# Fitting a helical minibinder to a methyltransferase surface

A site made largely of loops poses a mixed chemical problem: exposed backbone and polar side chains need hydrogen-bond partners to replace water, while neighbouring rings and hydrocarbon groups offer surfaces to bury. Here the site belongs to a methyltransferase domain-containing protein from the TACK group of archaea.

Target sequence: MEEFYLFLAPYVPSSIPVIEQMLKLAKLKPGEVLFDLGAGDGRAITMAAKVFGARAVGVELREDLAKKALSAIHENNLSNRITIVNDDIFNVNLKSADVVFLYLTTSANEKIRPKLERELKKGTRIVTHDYEIVQWKPIKVENFCENPKIGYPTHTLYLYIIN

Starting minibinder, 91 residues: MPTPAELLEKFREYREKIRAAKEAGNEDDYEKYVKLERAFLGFLADIILDNPDDPEYRELVAAILEETKKHPVNPDKDEQYAAAFEAILKQ

This is the structural model for those sequences.
Amino acid sequence: MEEFYLFLAPYVPSSIPVIEQMLKLAKLKPGEVLFDLGAGDGRAITMAAKVFGARAVGVELREDLAKKALSAIHENNLSNRITIVNDDIFNVNLKSADVVFLYLTTSANEKIRPKLERELKKGTRIVTHDYEIVQWKPIKVENFCENPKIGYPTHTLYLYIIN
Amino acid sequence: MPTPAELLEKFREYREKIRAAKEAGNEDDYEKYVKLERAFLGFLADIILDNPDDPEYRELVAAILEETKKHPVNPDKDEQYAAAFEAILKQ
Repeated sequence: MEEFYLFLAPYVPSSIPVIEQMLKLAKLKPGEVLFDLGAGDGRAITMAAKVFGARAVGVELREDLAKKALSAIHENNLSNRITIVNDDIFNVNLKSADVVFLYLTTSANEKIRPKLERELKKGTRIVTHDYEIVQWKPIKVENFCENPKIGYPTHTLYLYIIN
Repeated sequence: MPTPAELLEKFREYREKIRAAKEAGNEDDYEKYVKLERAFLGFLADIILDNPDDPEYRELVAAILEETKKHPVNPDKDEQYAAAFEAILKQ
């Protein structure tokens, strides 16, 4: 009941199967640092640490979502591997990122693109859900289906690398 | 858990919000409601697969398919979930 109501709220997270596929597409390795820009309830950063052995930084503007993410991190005993930043993604330095996870809008991606170009180190991978970074050419585009038996829902995943 | 009638009303709400965003040229709202609709329909498909013989859920699927045919919004995306729901009805 509560999860269903949260599901219908204006916040729309990436589903767990999609997140796993995005992190696989980005080839996230143990010990690498994932930045989730718009971390929501923290599900992507939690999977990055728990399943992929990574460290993670989740940036979330909404205080209510940032608190949920922080609670999830404490409940999973991941406080030593994950940092939550309750702030605007424009205020957070991205230099340490090995992978950047994005599920924003096309317009938001364009607004943040100069910051990504300025701050990310060479070789950093960026993986986006549904919405491309229009000025960039992806090194891979993947169509992902959550339930192959019925062929739905389907998603488009874009992989980029900083030159 | 929402009733089938509440689920159908929610589906219609998302369709209208997507249509309104397209007409207004509001790309941010369009993208927001498109991903809300996909998440909602994925969740609905799971509920229906768990209740395959429930006549209310079968009626809901039929109503969703009829709404999609009468009032298309995104032909390619509409076809994706319509095909999935037709497959569910055949089980």

The binder meets the site mainly through its second and fourth helices. All structures and binding changes below are computed, and none has been checked by experiment. Each design modifies the best design so far and is compared with it; substitutions always refer to the binder.

## 1. G42D

G42D is predicted to impair binding severely. Gly42, in helix 2, only grazes the target's Tyr152 and Pro153, and with aspartate no reliable bound arrangement emerges. A carboxylate may be too bulky, or too costly to strip of water, beside these rings.

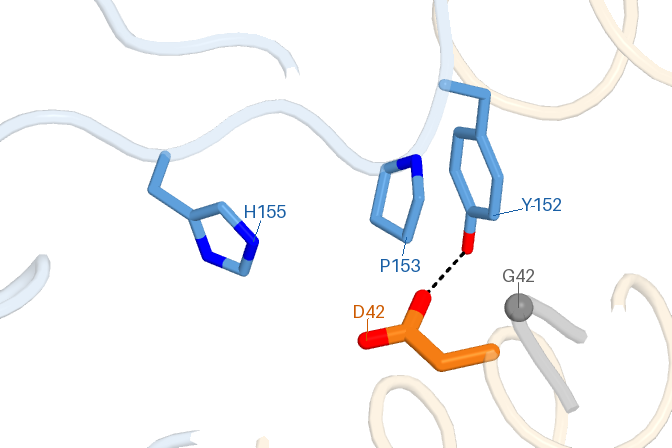
G42D near target Tyr152, Pro153 and His155, with the old side chain gray, the new one orange and target residues blue. Here and below, any dashes link polar atoms that lie close in one sampled model; the text counts only contacts that most of the models share.

## 2. E27H and D28Q

With E27H and D28Q, the design is expected to be a far weaker binder. In helix 2, Glu27 originally brushes target Thr106 and Asp28 hydrogen-bonds to target Ser107. Both negative charges disappear, but the new complex is too uncertain to show which change matters.

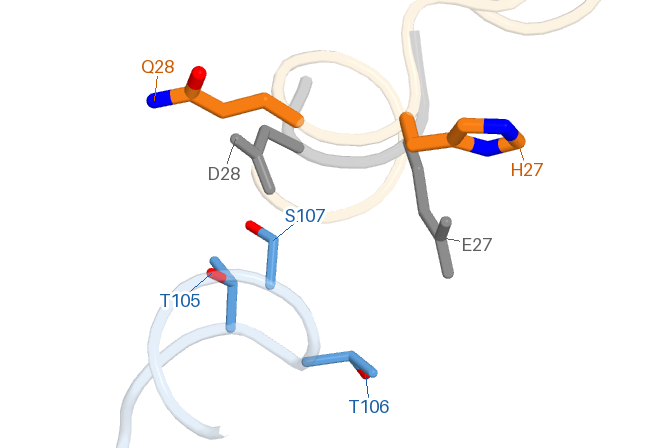
E27H and D28Q beside target Thr105, Thr106 and Ser107.

## 3. K35M

K35M is predicted to improve binding. Lys35, in helix 2, lies against target Val12 and Tyr103; methionine keeps both and adds Tyr131. Binder Glu31 and Lys32 also settle against target Thr105. An uncharged, flexible chain probably suits this hydrophobic patch better than an ammonium group. This becomes the best design so far.

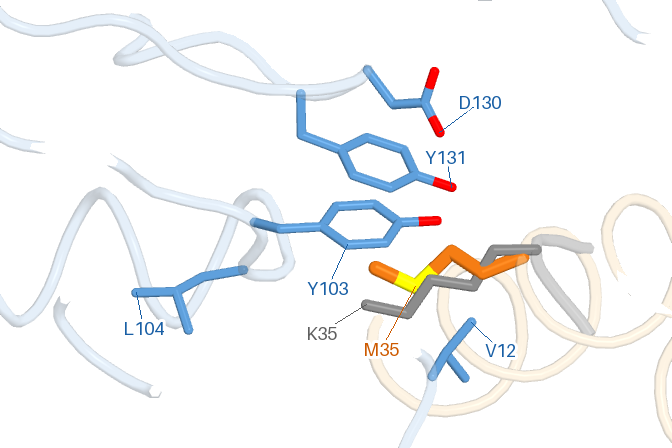
K35M among target Val12, Tyr103, Leu104, Asp130 and Tyr131.

## 4. E31T and L49N

Together, E31T and L49N are predicted to impair binding greatly. Binder Glu31 hydrogen-bonds to the side chain and backbone of target Thr106, and through its own backbone to Tyr131. Threonine makes none of these bonds. Further along helix 2, Asn49 still touches target Ile150 as leucine did. The binder shifts and its Asp28 loses hydrogen bonds too, suggesting that this polar cluster helps position the helix.

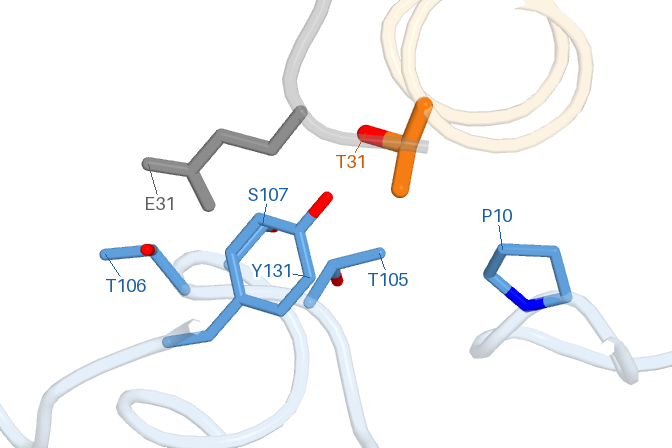
E31T with target Pro10, Thr105, Thr106, Ser107 and Tyr131.

## 5. M1W and F40Y

M1W with F40Y leaves predicted binding about the same. Neither original residue engages the target consistently. The terminal tryptophan reaches the target's own Met1, and Tyr40 in helix 2 skims target Phe7. These contacts seem too peripheral to matter, and neither substitution is kept.

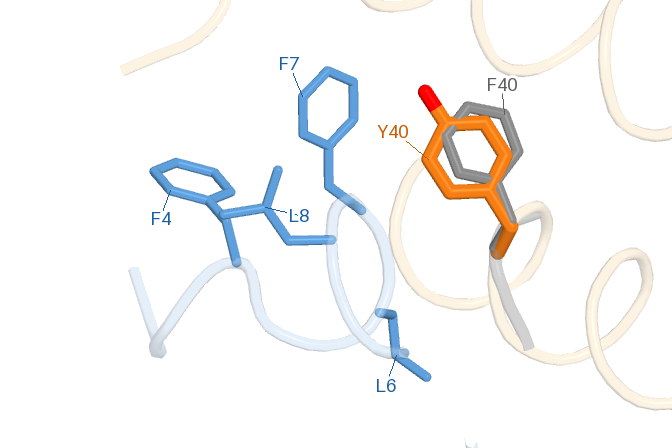
F40Y near target Phe4, Leu6, Phe7 and Leu8.

## 6. E31L and A39M

A much weaker binder is expected from E31L and A39M. Leu31 stays against target Thr105 and Tyr131 but forfeits the glutamate's hydrogen bonds. Met39, in helix 2, extends alanine's faint contact with target Val12 to Phe7 and Pro13. The added nonpolar contact apparently cannot replace the polar ones, although methionine could carry its own cost.

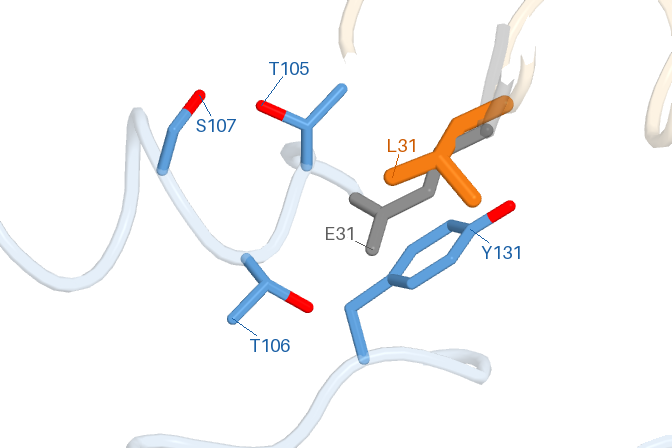
E31L beside target Thr105, Thr106, Ser107 and Tyr131.

## 7. P2S and Y14F

P2S and Y14F make no appreciable difference to predicted binding. Serine gives up the contact between the binder's N-terminal loop and target Phe4, which therefore looks dispensable. Position 14, in helix 1, has no lasting target contact with either ring. The pair is set aside.

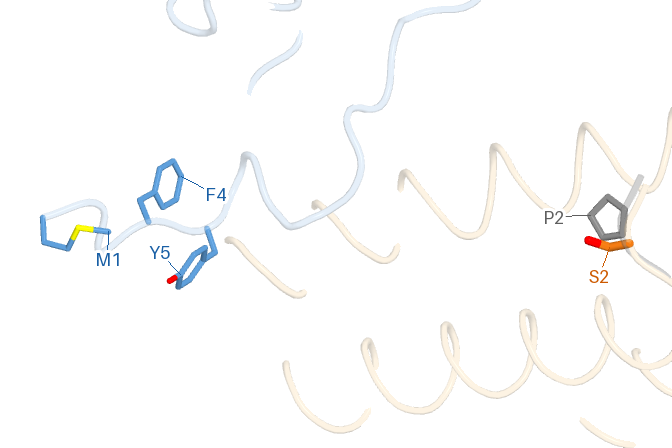
P2S near target Met1, Phe4 and Tyr5.

## 8. L7R and K32I

The design carrying L7R and K32I is expected to be a stronger binder. Leu7, in helix 1, has no regular partner on the target, whereas arginine forms a salt bridge with target Glu3. Ile32, in helix 2, rests on target Thr105 as lysine did, now without a charge. Either could supply the gain, and both are carried forward.

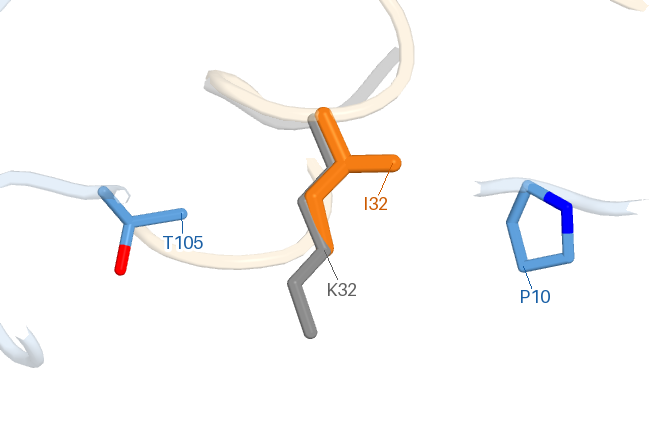
K32I next to target Pro10 and Thr105.

## 9. E31V and L49W

Combining E31V with L49W is predicted to impair binding sharply. Valine loses the hydrogen bonds to target Thr106 and Tyr131, and binder Asp28, Ile32 and Met35 each lose contact with part of the site. Trp49 adds target Lys149 to its contact with Ile150, and hydrogen bonds appear elsewhere, without compensating. Removal of Glu31 is again a plausible cause.

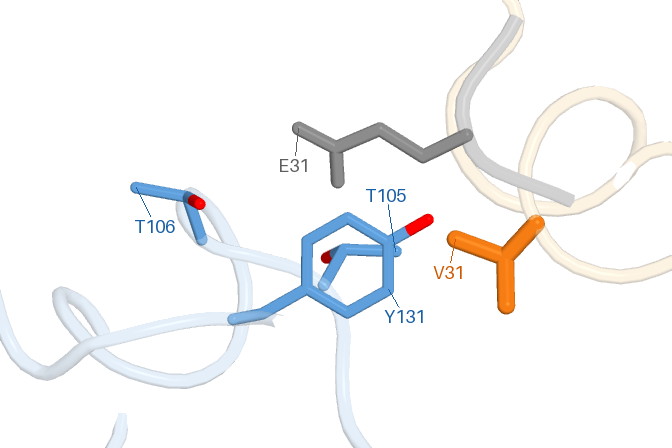
E31V with target Thr105, Thr106 and Tyr131.

## 10. E31D and F43V

E31D plus F43V is expected to give a weaker binder. Aspartate preserves the glutamate's hydrogen bonds, while Val43, in helix 2, loses phenylalanine's contact with target Glu3. The setback is smaller than with the other replacements of Glu31, consistent with a useful carboxylate. It could reflect either aspartate's shorter reach or the missing ring.

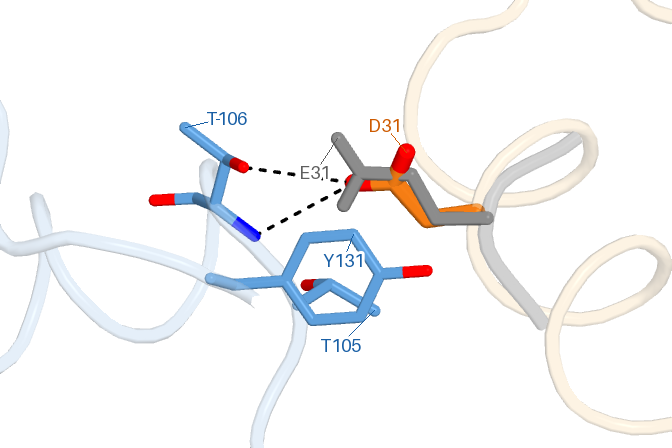
E31D with target Thr105, Thr106 and Tyr131.

## 11. E6S and A39V

E6S and A39V are predicted to impair binding. Ser6, in helix 1, drops glutamate's slight contact with target Phe7. Ala39 by now rests against target Leu6, whereas valine only brushes Val12. Binder Arg7 loses its salt bridge, and binder Pro2 and Lys10 release target Phe7, so this edge of the interface appears to loosen.

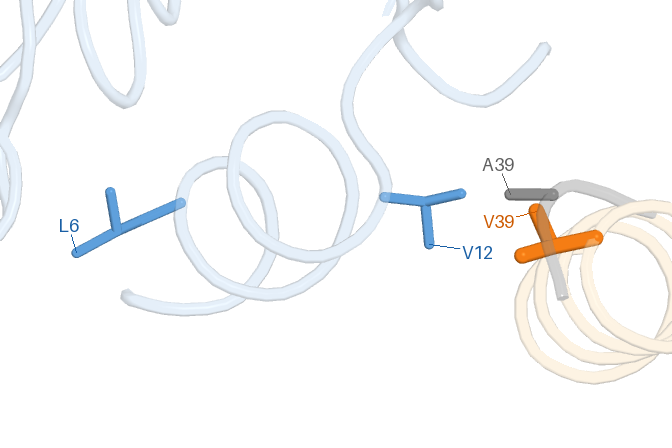
A39V near target Leu6 and Val12.

## 12. I32V and G42A

Predicted binding is essentially unchanged by I32V and G42A. The smaller Val32 has less contact with target Thr105, while Ala42 gains a firmer one with Pro153. The effects may cancel or both be negligible. Position 42 seems to have room for a methyl group, unlike aspartate's larger, charged side chain. Neither substitution is retained.

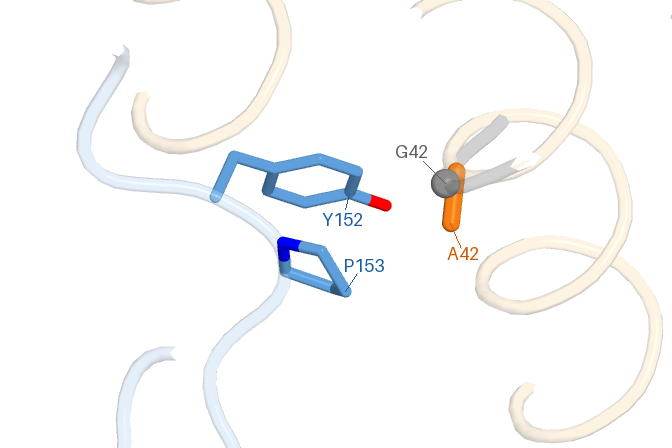
G42A beside target Tyr152 and Pro153.

## 13. R38K and Y81I

R38K together with Y81I is predicted to improve binding. Lys38, in helix 2, loses arginine's hydrogen bond to target Tyr103 but keeps the salt bridge to Asp130 and the hydrogen bonds to His155 and the Thr154 backbone. In helix 4, Ile81 replaces tyrosine against target Tyr152, and binder Ala87 gains contact with target Ile150. The smaller residues may let the helices sit closer, though neither can be credited alone. Both enter the best design so far.

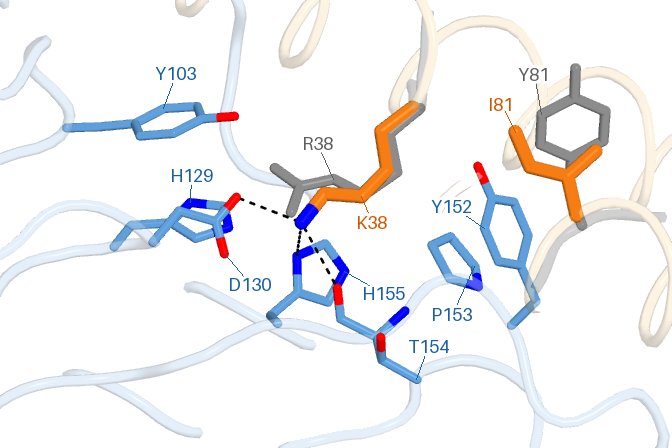
R38K and Y81I with target Tyr103, His129, Asp130, Tyr152, Pro153, Thr154 and His155.

## 14. D28E and Q80E

With D28E and Q80E, the design is expected to bind about as well as before. Glu28 trades aspartate's hydrogen bond to target Thr105 for one to Ser107. Glu80, in helix 4, keeps glutamine's bond to target Thr154, adds one to its backbone and leans on Tyr152. The cost of desolvating another charge may offset these gains. The pair is not adopted.

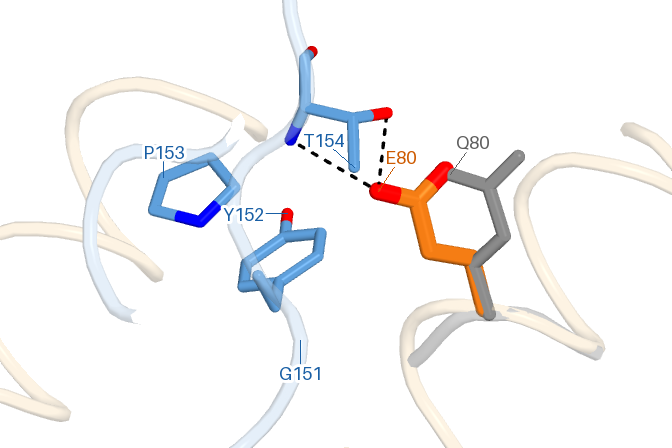
Q80E near target Gly151, Tyr152, Pro153 and Thr154.

## 15. A45K

A45K is expected to make a weaker binder. Ala45, in helix 2, only just reaches target Ile150. Lysine makes fuller contact, but binder Leu49 loses its own. The long, charged chain probably displaces a better hydrophobic partner.

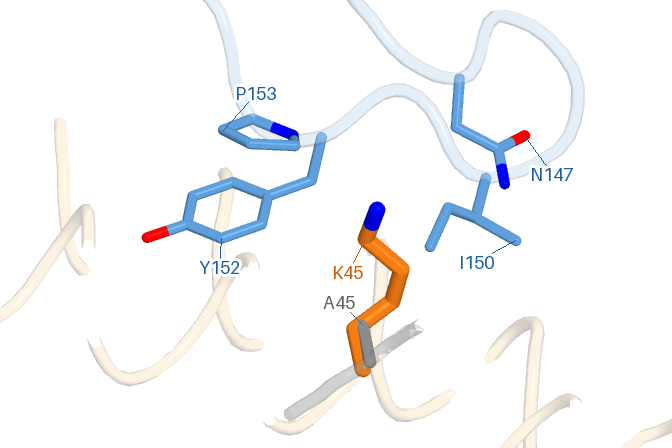
A45K with target Asn147, Ile150, Tyr152 and Pro153.

## 16. K70T

K70T is predicted to have little effect on binding and is not kept. Position 70 lies in helix 3, where neither lysine nor threonine engages the target.

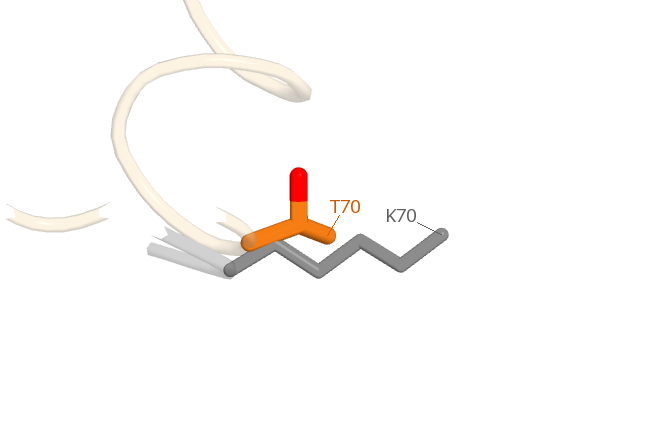
K70T, with no target residue close enough to draw.

## 17. I81M

I81M is predicted to impair binding. Methionine still meets target Tyr152, and binder Asp46 gains a hydrogen bond to target Asn147, but binder Ala87 loses contact with target Ile150. Compact, branched isoleucine may seat helix 4 better than the longer, flexible chain.

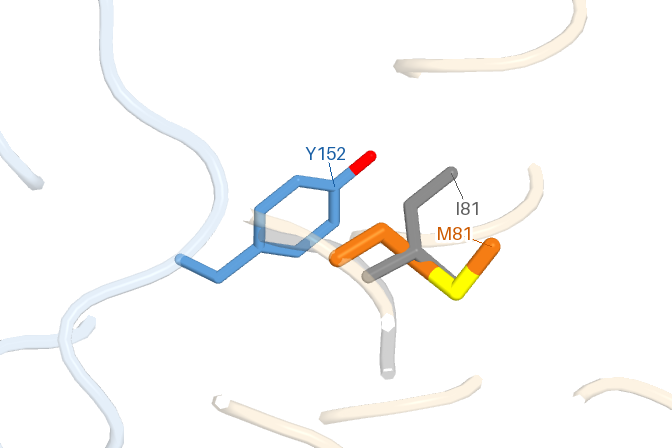
I81M against target Tyr152.

## What this target wants from a binder

The best design overall is design 13, carrying L7R, K32I, K35M, R38K and Y81I. Its modelled interface is confident, and it is expected to be a far stronger binder than the starting design.

Final sequence: MPTPAERLEKFREYREKIRAAKEAGNEDDYEIYVMLEKAFLGFLADIILDNPDDPEYRELVAAILEETKKHPVNPDKDEQIAAAFEAILKQ

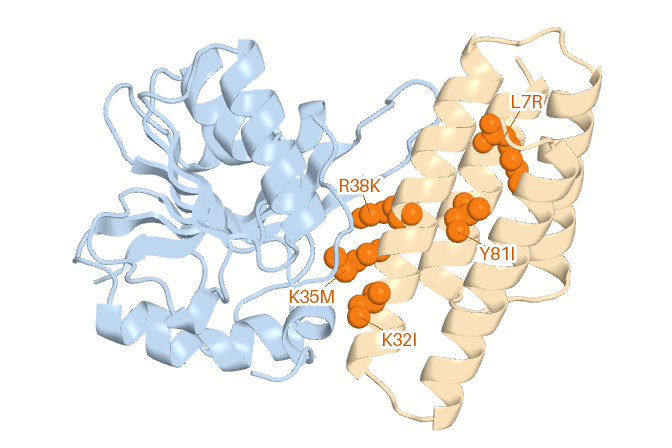
The final complex, with the target pale blue, the binder pale orange and side chains that differ from the start as orange spheres.

The predictions favor polar anchors on helix 2. Binder Glu31 bonds to target Thr106, supported by Asp28 at target Thr105; every design replacing Glu31 fares worse, though each also carries another substitution. Position 38 holds a positive charge against target Asp130, as lysine in the best design. Between these anchors, the predictions favor nonpolar side chains, most clearly Met35 against target Val12, Tyr103 and Tyr131. Ile32 arrives together with Arg7, whose salt bridge does not persist in the final model.

Target Ile150 and Tyr152 form another hydrophobic patch, covered by binder Leu41, Leu49, Ile81, Ala84, Ala87 and Ile88, with Gln80 hydrogen-bonding to target Thr154 alongside. Here the predictions favor isoleucine over methionine at 81 and small, uncharged residues at 42 and 45. They argue against aspartate at 42, lysine at 45, altering Glu27 and Asp28 together to neutral residues, and trading the hydrogen bonds of Glu31 for nonpolar contact.